# Reading a Binder's Interface, Edit by Edit

The surface this binder covers is a patch of beta strands edged by loops, on a glyoxalase/fosfomycin resistance/dioxygenase domain-containing protein from Bacillales.

Target sequence: MKNPIQPKIGATFIPVKDVESARDWYCGLLSIEPTEEIVNGHLYVLRLQDGHNLVLDQKIYKKYRKHRAPLFHFNTTDIQESYTYVQDFEADNIGEIEFGEFFTFEDPDGNVLMVCECDNG

The strand part of the patch includes Glu101, Phe102, Thr104, Val112, Met114 and Cys116. Around it lie loops holding His67 to Pro70, His73, Thr77, Glu98 to Gly100, and Glu117 to Asn120. The patch is mixed: greasy side chains such as Phe99 sit close to acids such as Glu98, Glu101 and Glu117.

The binder is a 64-residue helical miniprotein.

Starting binder sequence: MKFSYEEKLEAFKEFMIEEVGLSEEEAEEIVQELKRRFTESQAIILIAKSTAEFRLNGEFPFSQ

Folding the sequences together gives this model.
Amino acid sequence: MKNPIQPKIGATFIPVKDVESARDWYCGLLSIEPTEEIVNGHLYVLRLQDGHNLVLDQKIYKKYRKHRAPLFHFNTTDIQESYTYVQDFEADNIGEIEFGEFFTFEDPDGNVLMVCECDNG
Amino acid sequence: MKFSYEEKLEAFKEFMIEEVGLSEEEAEEIVQELKRRFTESQAIILIAKSTAEFRLNGEFPFSQ
């Protein structure tokens, strides 16, 4: 029998304090038109390129976290243009560009995000 | 200002020595292990993740 588990991640879950506010923030960051549906009163599904879903989840938010680290990164073809864009978006705690490769910043709920000039192919 | 893969590795080595506090020998060994064990794309991801962990938490995962 062929392995039925596909080596492809279908969704990433992000803990958020208020799913409607987080929807507006992430849709603004990613230039995606927001929709109104909130699933089961606590989930917002944001479809990314290549079929990956970014799922904002209001029920898994924890105010106190021992460690903060990026769990994923967004890709870019131009790290400097991305840095300028994120600054203009006025994201929180924008780090420096490291090694000409990546920088981190935060969403309003303290989740660490990363943009990386990476080739995942 | 595009960095080549070798330029990224050298910048990471300098970061490990100057900011993390590793010796030259320790930093060079880590760089050589990254080159030996991983593709360029994988090494770049590991460098980004480990540097972010250090900046955020003061922990450097290669220093064991």

In the starting model, helix 1 and helix 3 do most of the work. Phe12, Phe15 and Ile47 gather around the target's Phe99, Ala48 sits against Phe102 and Met114, and Arg55 pairs with Glu98. Structures and verdicts alike are computed predictions; nobody has measured this binding.

Each candidate below alters the best design so far, which at first is the starting binder. Try to answer each question before reading on.

## 1. p.Ile44Leu

Q: Ile44, on the binder's helix 3, packs against the target's Glu101. Hypothetically, would p.Ile44Leu make this binder worse at binding the target or better?

A: Better, by prediction, so Leu44 is carried forward. Leu44 still rests on Glu101, while the binder's Lys8 now forms salt bridges with Glu101 and Glu117, and Lys2 gives up its own with Glu117. The likely gain is the better-paired Lys8, though that is an inference from a nearby change.

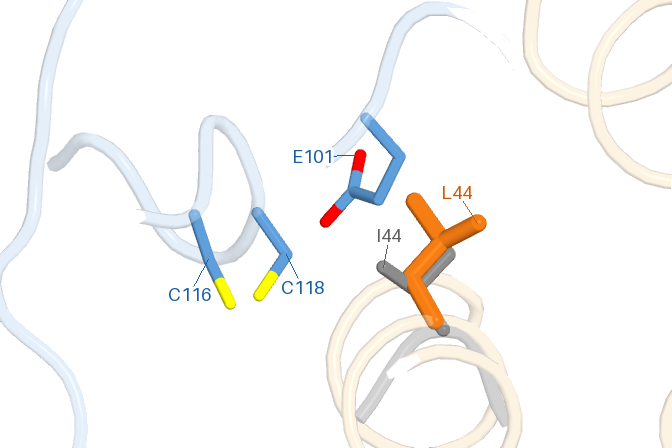
Close-up of p.Ile44Leu, old side chain gray, new one orange, with target residues Glu101, Cys116 and Cys118 in blue. Only one of the repeated predictions is pictured each time, with dashes for its possible hydrogen bonds; the text counts only contacts that most of the models share.

## 2. p.Lys8Phe

Q: Lys8, on helix 1, packs on Glu101 and makes salt bridges with the target's Glu101 and Glu117. How would you describe the impact of p.Lys8Phe on binding?

A: Negative, most likely, and by a wide predicted margin; the best design so far keeps Lys8. Phe8 lies against Phe99 and Glu101, but it has no charge to offer two acids. Losing both salt bridges is the probable cause.

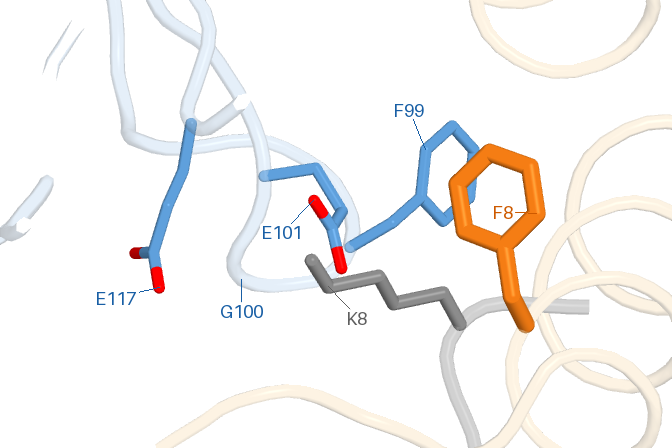
Close-up of p.Lys8Phe with target residues Phe99, Gly100, Glu101 and Glu117.

## 3. p.Phe3Tyr, p.Ala11Tyr and p.Phe12Ile

Q: Phe3, in the N-terminal loop, touches Phe99 and Gly100; Ala11 and Phe12, on helix 1, both pack on Phe99. Good or bad for binding: p.Phe3Tyr, p.Ala11Tyr and p.Phe12Ile together?

A: Bad, according to the prediction, and none of the three is kept. Tyr3 and Ile12 hold their partners, but Tyr11 only grazes Phe99. Lys8 also loses its packing on Glu101 and its salt bridge with Glu117, which may account for the drop. The edits came together, so none can be blamed alone.

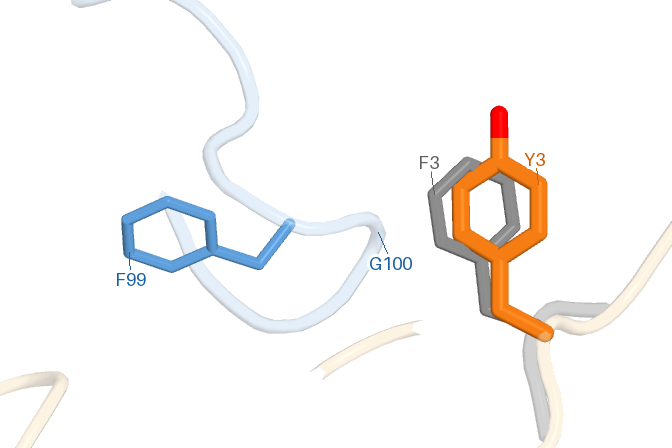
Close-up of p.Phe3Tyr with target residues Phe99 and Gly100.

## 4. p.Lys49Phe

Q: Lys49, on helix 3, hydrogen-bonds to the backbone of the target's Pro70. Hypothetically, would p.Lys49Phe make this binder worse at binding the target or better?

A: Worse, the model says, and Lys49 stays. Phe49 gives up the hydrogen bond yet touches far more: Pro70, Leu71, Phe72, His73 and Met114. The contacts alone don't explain the loss. They do show that a longer list of neighbors is no guarantee of a better predicted binder.

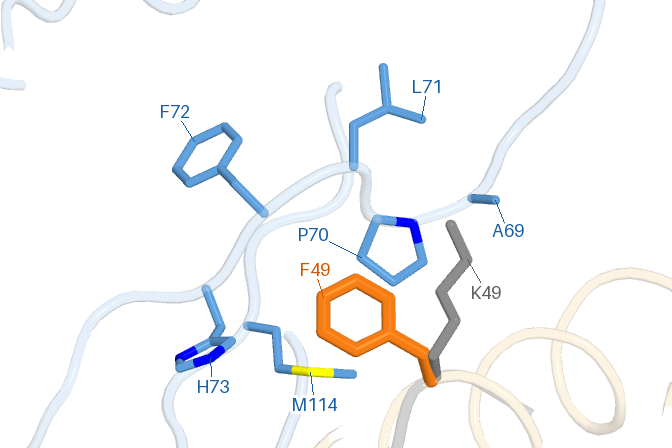
Close-up of p.Lys49Phe with target residues Ala69, Pro70, Leu71, Phe72, His73 and Met114.

## 5. p.Ala48Lys and p.Asn57Asp

Q: On helix 3, Ala48 packs on Phe102 and Met114, and Asn57 hydrogen-bonds to the backbone of Arg68. How would you describe the impact of p.Ala48Lys with p.Asn57Asp on binding?

A: Negative, most likely, with a large predicted loss; neither edit is carried forward. The model no longer places the binder reliably, so there are no new contacts to read. A long, charged lysine facing Phe102 and Met114 is a plausible culprit, but the pair was not separated.

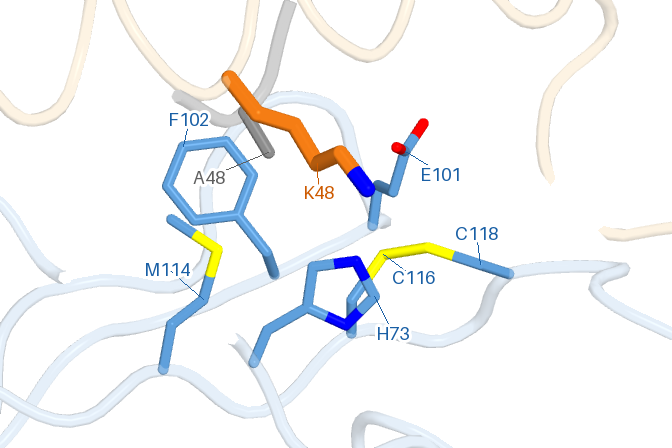
Close-up of p.Ala48Lys with target residues His73, Glu101, Phe102, Met114, Cys116 and Cys118.

## 6. p.Ala48Phe

Q: The same Ala48 sits against Phe102 and Met114, this time facing a greasy replacement. Good or bad for binding: p.Ala48Phe?

A: Bad, and the predicted fall is again large, so Ala48 remains. Once more the binder has no dependable placement. Phenylalanine suits greasy neighbors in polarity, so size is the likelier problem: there seems to be little room here.

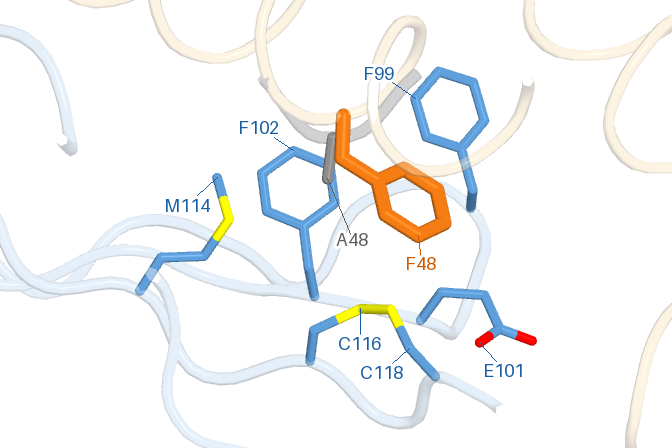
Close-up of p.Ala48Phe with target residues Phe99, Glu101, Phe102, Met114, Cys116 and Cys118.

## 7. p.Ser41Arg, p.Ala52Glu and p.Glu59Leu

Q: Ser41, on helix 3, lightly touches Asp119; Ala52, on the same helix, packs on Pro70; Glu59, in the C-terminal loop, grazes His67. Hypothetically, would p.Ser41Arg, p.Ala52Glu and p.Glu59Leu together make this binder worse at binding the target or better?

A: Worse, and far worse in the prediction; all three are dropped. No trustworthy pose emerges. Glutamate is larger than alanine and charged, a poor match for Pro70, but that is only one possible reason among three edits.

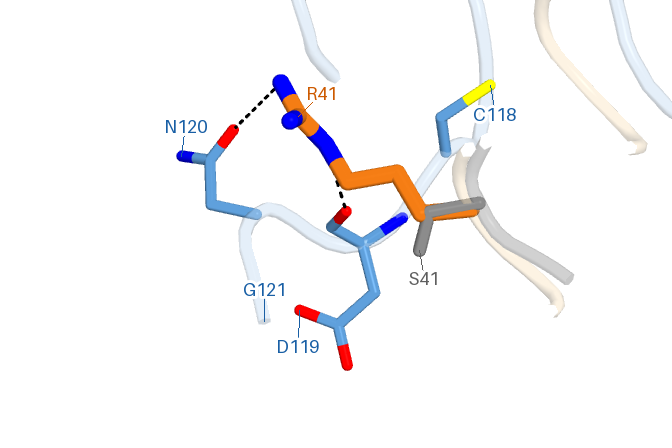
Close-up of p.Ser41Arg with target residues Cys118, Asp119, Asn120 and Gly121.

## 8. p.Lys2Leu and p.Ser41Ala

Q: Lys2, in the N-terminal loop, packs on the target's Glu117, while Ser41 has its light touch on Asp119. How would you describe the impact of p.Lys2Leu with p.Ser41Ala on binding?

A: Negative, most likely, and strongly so; the best design so far is unchanged. Leu2 finds no lasting partner on the target, and Ala41 touches Asp119 as faintly as Ser41 did. Lys8 also loses its salt bridges with Glu101 and Glu117. Weaker charge pairing with the acids probably contributes, though the two edits are not isolated.

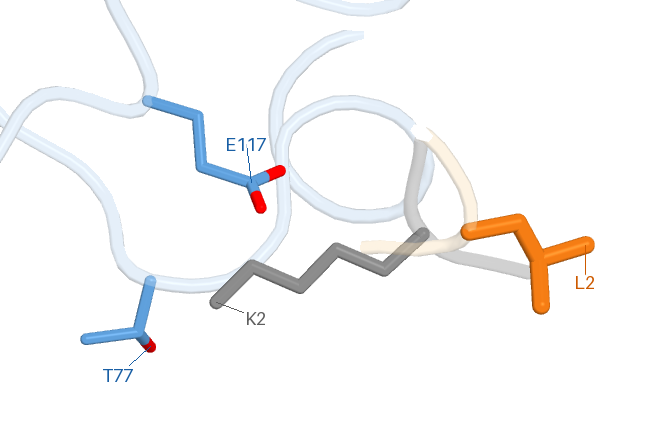
Close-up of p.Lys2Leu with target residues Thr77 and Glu117.

## 9. p.Ile47Arg

Q: Ile47, on helix 3, packs on the target's Phe99. Good or bad for binding: p.Ile47Arg?

A: Bad, with a large predicted loss, so Ile47 is kept. The model cannot settle where the altered binder sits. Arginine brings a charge and extra length to a spot where a greasy side chain met an aromatic ring, which likely disfavors the fit.

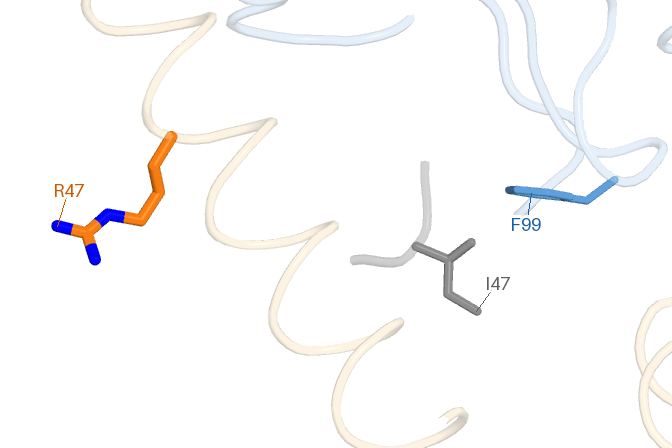
Close-up of p.Ile47Arg, the variant laid onto the earlier design's pose, with target residue Phe99.

## 10. p.Lys2Gln, p.Leu44Met and p.Arg55Met

Q: Lys2 packs on Glu117, Leu44 packs on Glu101, and Arg55, on helix 3, forms a salt bridge with Glu98. Hypothetically, would p.Lys2Gln, p.Leu44Met and p.Arg55Met together make this binder worse at binding the target or better?

A: Worse, by a large predicted margin, and all three are set aside. Gln2 hydrogen-bonds to Glu117, Met44 stays on Glu101, and Met55 merely packs on Glu98. Lys8 loses its salt bridge with Glu117, and Thr51 its packing on Glu98. Fewer charge pairs with the target's acids is the likeliest reason, but the blame cannot be divided.

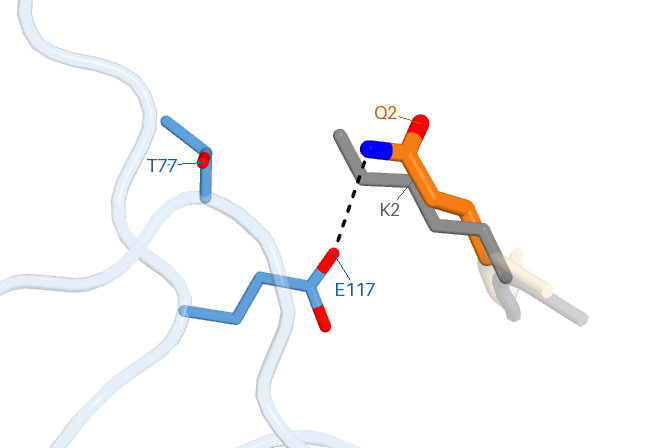
Close-up of p.Lys2Gln with target residues Thr77 and Glu117.

## 11. p.Phe15Leu

Q: Phe15, on helix 1, packs on the target's Phe99. How would you describe the impact of p.Phe15Leu on binding?

A: Negative, most likely, and Phe15 stays. Leu15 still reaches Phe99, and Lys2 gains a hydrogen bond to the backbone of Thr77 and a salt bridge with Glu117. Against that, Lys8 loses its salt bridge with Glu117, and Lys49 swaps its hydrogen bond for packing on Pro70. The smaller, non-aromatic side chain probably makes a poorer partner for Phe99.

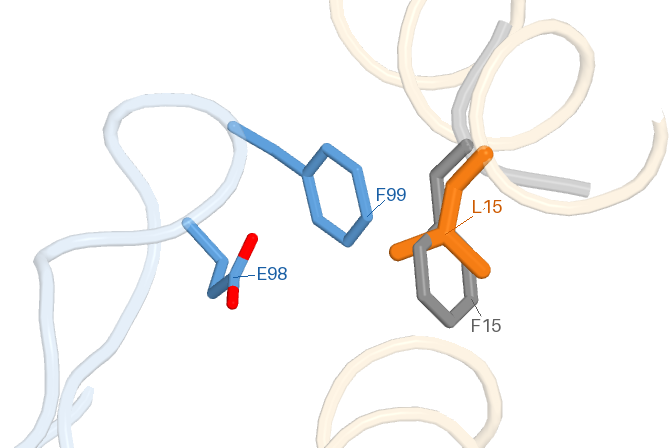
Close-up of p.Phe15Leu with target residues Glu98 and Phe99.

## 12. p.Ser41Arg

Q: Ser41 only skims Asp119 in the best design so far. Good or bad for binding: p.Ser41Arg on its own?

A: Neither good nor bad, as predicted, and Ser41 is retained. Arg41 lightly meets Asn75, Cys118 and Asp119. Lys2 trades its packing on Glu117 for a hydrogen bond to the backbone of Thr77, and Lys49 trades its hydrogen bond for packing on Pro70. With such faint contact before and after, little change is unsurprising. It also suggests that Arg41 alone did not sink candidate 7.

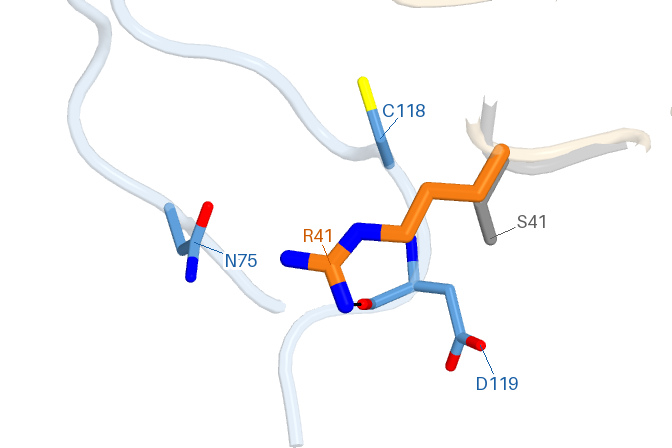
Close-up of p.Ser41Arg with target residues Asn75, Cys118 and Asp119.

## 13. p.Phe3Met, p.Glu40Arg and p.Ile45Thr

Q: Phe3 packs on Phe99 and Gly100; Glu40, on helix 3, meets nothing on the target; Ile45, also on helix 3, brushes His73 and Cys118. Hypothetically, would p.Phe3Met, p.Glu40Arg and p.Ile45Thr together make this binder worse at binding the target or better?

A: Better, in the model's view, and all three join the best design so far. Met3 keeps Phe99 but not Gly100, Arg40 still meets nothing, and Thr45 hydrogen-bonds to His73. That new polar contact may help, although the three edits share the credit.

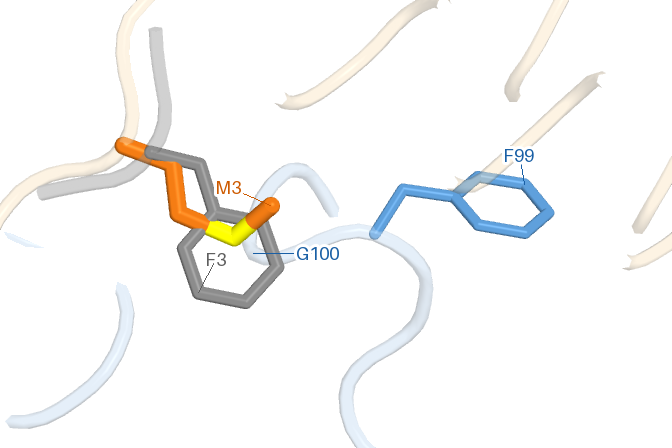
Close-up of p.Phe3Met with target residues Phe99 and Gly100.

## 14. p.Ala11Gly and p.Glu59Lys

Q: Ala11, on helix 1, packs on Phe99, and Glu59, in the C-terminal loop, has no stable partner on the target. How would you describe the impact of p.Ala11Gly with p.Glu59Lys on binding?

A: Positive, most likely, and both edits are carried forward. Gly11 now just skims Phe99, and Lys59 lightly touches His67. These contacts are too slight to explain the predicted gain, and nothing shows which edit earns it.

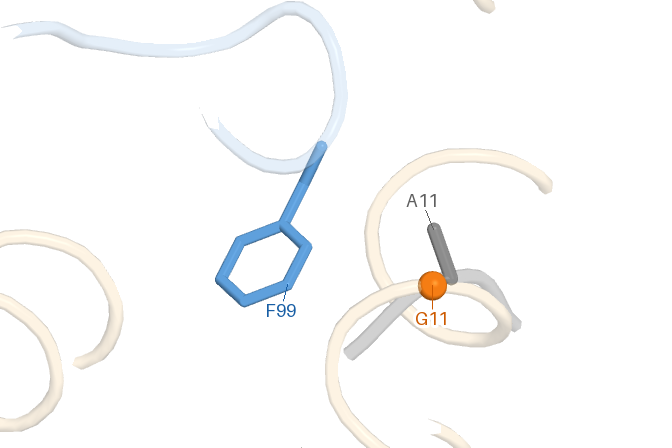
Close-up of p.Ala11Gly with target residue Phe99.

## 15. p.Asn57Thr

Q: Asn57, near the end of helix 3, hydrogen-bonds to the backbone of the target's Arg68. Good or bad for binding: p.Asn57Thr?

A: Bad, the prediction suggests, so Asn57 stays. Thr57 makes no lasting contact, though the neighboring Leu56 gains packing on Ala69. Threonine is polar too, but shorter, and so probably fails to reach the loop.

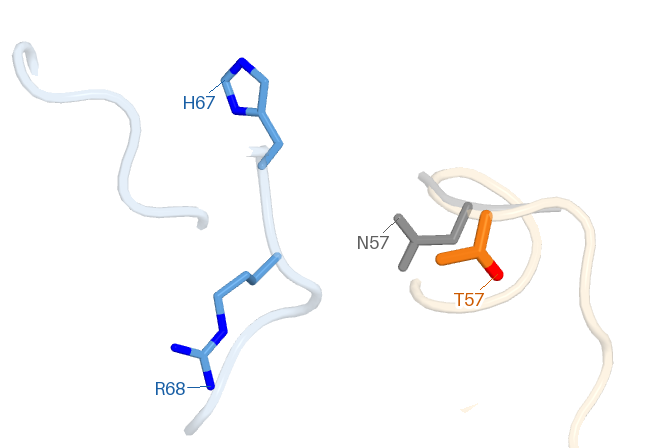
Close-up of p.Asn57Thr with target residues His67 and Arg68.

## 16. p.Ala48Glu

Q: Ala48 still nestles against Phe102 and Met114. Hypothetically, would p.Ala48Glu make this binder worse at binding the target or better?

A: Worse, and by a large predicted margin; Ala48 is kept. Again the pose is too uncertain to read. Glutamate is bigger than alanine and also charged, and either trait would sit badly between greasy neighbors.

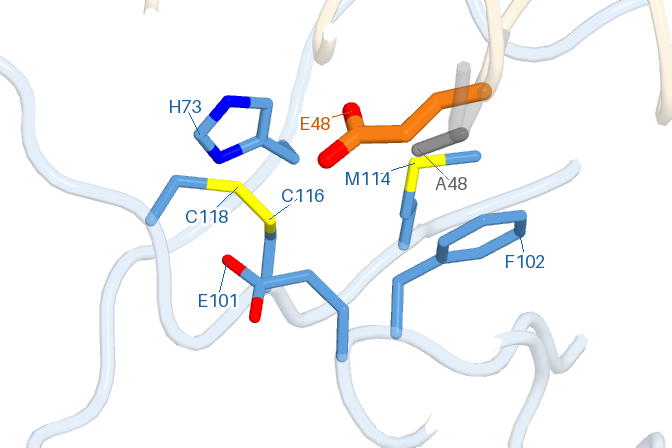
Close-up of p.Ala48Glu with target residues His73, Glu101, Phe102, Met114, Cys116 and Cys118.

## 17. p.Leu44Phe

Q: Leu44 now packs on both Glu101 and Cys118. How would you describe the impact of p.Leu44Phe on binding?

A: Negative, most likely, so Leu44 remains. Phe44 keeps Glu101 but lets go of Cys118. The bulkier ring probably fits this spot less well than leucine.

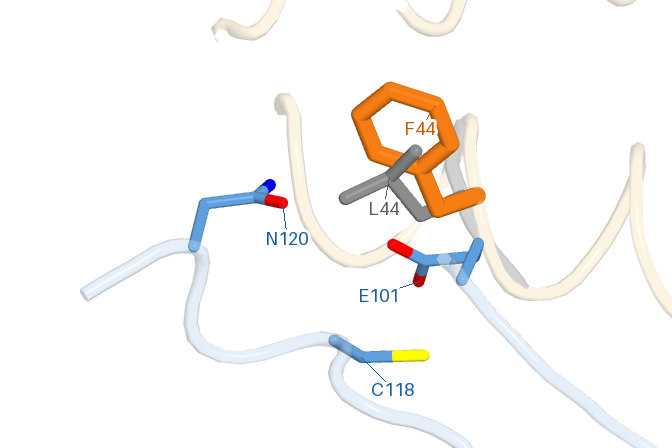
Close-up of p.Leu44Phe with target residues Glu101, Cys118 and Asn120.

## 18. p.Ser41Tyr

Q: Ser41 now hydrogen-bonds to the backbone of Asp119 and to Asn120. Good or bad for binding: p.Ser41Tyr?

A: Neither good nor bad, by prediction, and Ser41 stays. Tyr41 packs on His73, Asn75, Cys118 and Asp119 and hydrogen-bonds to Asn75, while Met3 adds a backbone hydrogen bond to Asn120. Lys8, however, loses its salt bridge with Glu101. Gains and losses may simply cancel.

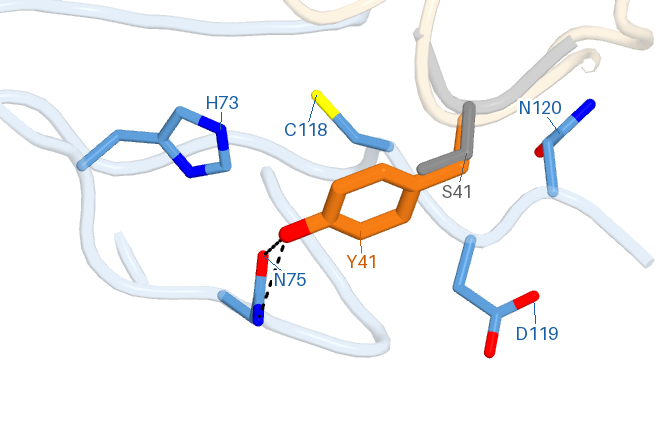
Close-up of p.Ser41Tyr with target residues His73, Asn75, Cys118, Asp119 and Asn120.

## The best design overall

The best design is candidate 14, carrying p.Phe3Met, p.Ala11Gly, p.Glu40Arg, p.Ile44Leu, p.Ile45Thr and p.Glu59Lys. It is predicted to bind far better than the starting binder.

Final binder sequence: MKMSYEEKLEGFKEFMIEEVGLSEEEAEEIVQELKRRFTRSQALTLIAKSTAEFRLNGKFPFSQ

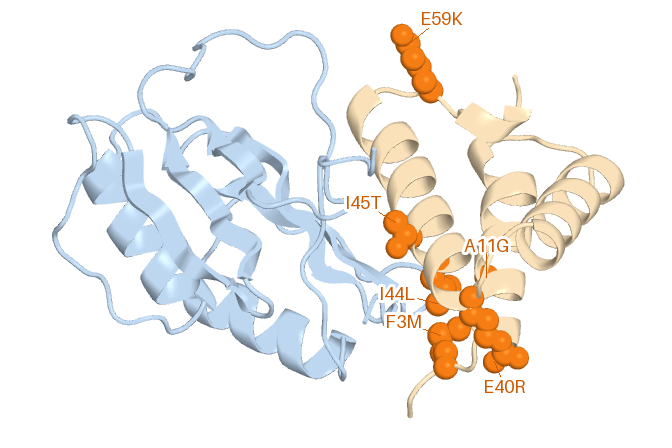
The whole final complex, target pale blue and binder pale orange, with the side chains that differ from the start as orange spheres.

## What this target wants from a binder

The predictions favor a greasy cluster around the target's Phe99. Position 15 does better with phenylalanine than leucine, and position 47 wants isoleucine rather than a charged arginine. Phe12 belongs to the same cluster, but it was changed only alongside other edits.

Position 48 is the strictest. Facing Phe102 and Met114, it favors small alanine; lysine, phenylalanine and glutamate all coincide with large predicted losses, though lysine came with a second edit. Position 44 favors leucine over isoleucine or phenylalanine.

Around this cluster, the target's acids call for positive charge. Lys8, facing Glu101 and Glu117, has the clearest support. Lys2 and Arg55 look useful too, but they were replaced only in combinations. Asn57 should be kept for its reach to the backbone of Arg68, and lysine is favored over phenylalanine at position 49.

Position 41 is forgiving: serine, arginine and tyrosine are predicted to do about equally well. Met3, Gly11, Arg40, Thr45 and Lys59 came in groups, so their separate worth remains open.

What to avoid, then, is bulk or charge at position 48, charge at position 47, and the loss of Lys8. Nor should contacts be added for their own sake, since Phe49 touched more of the target and was still predicted to bind less well.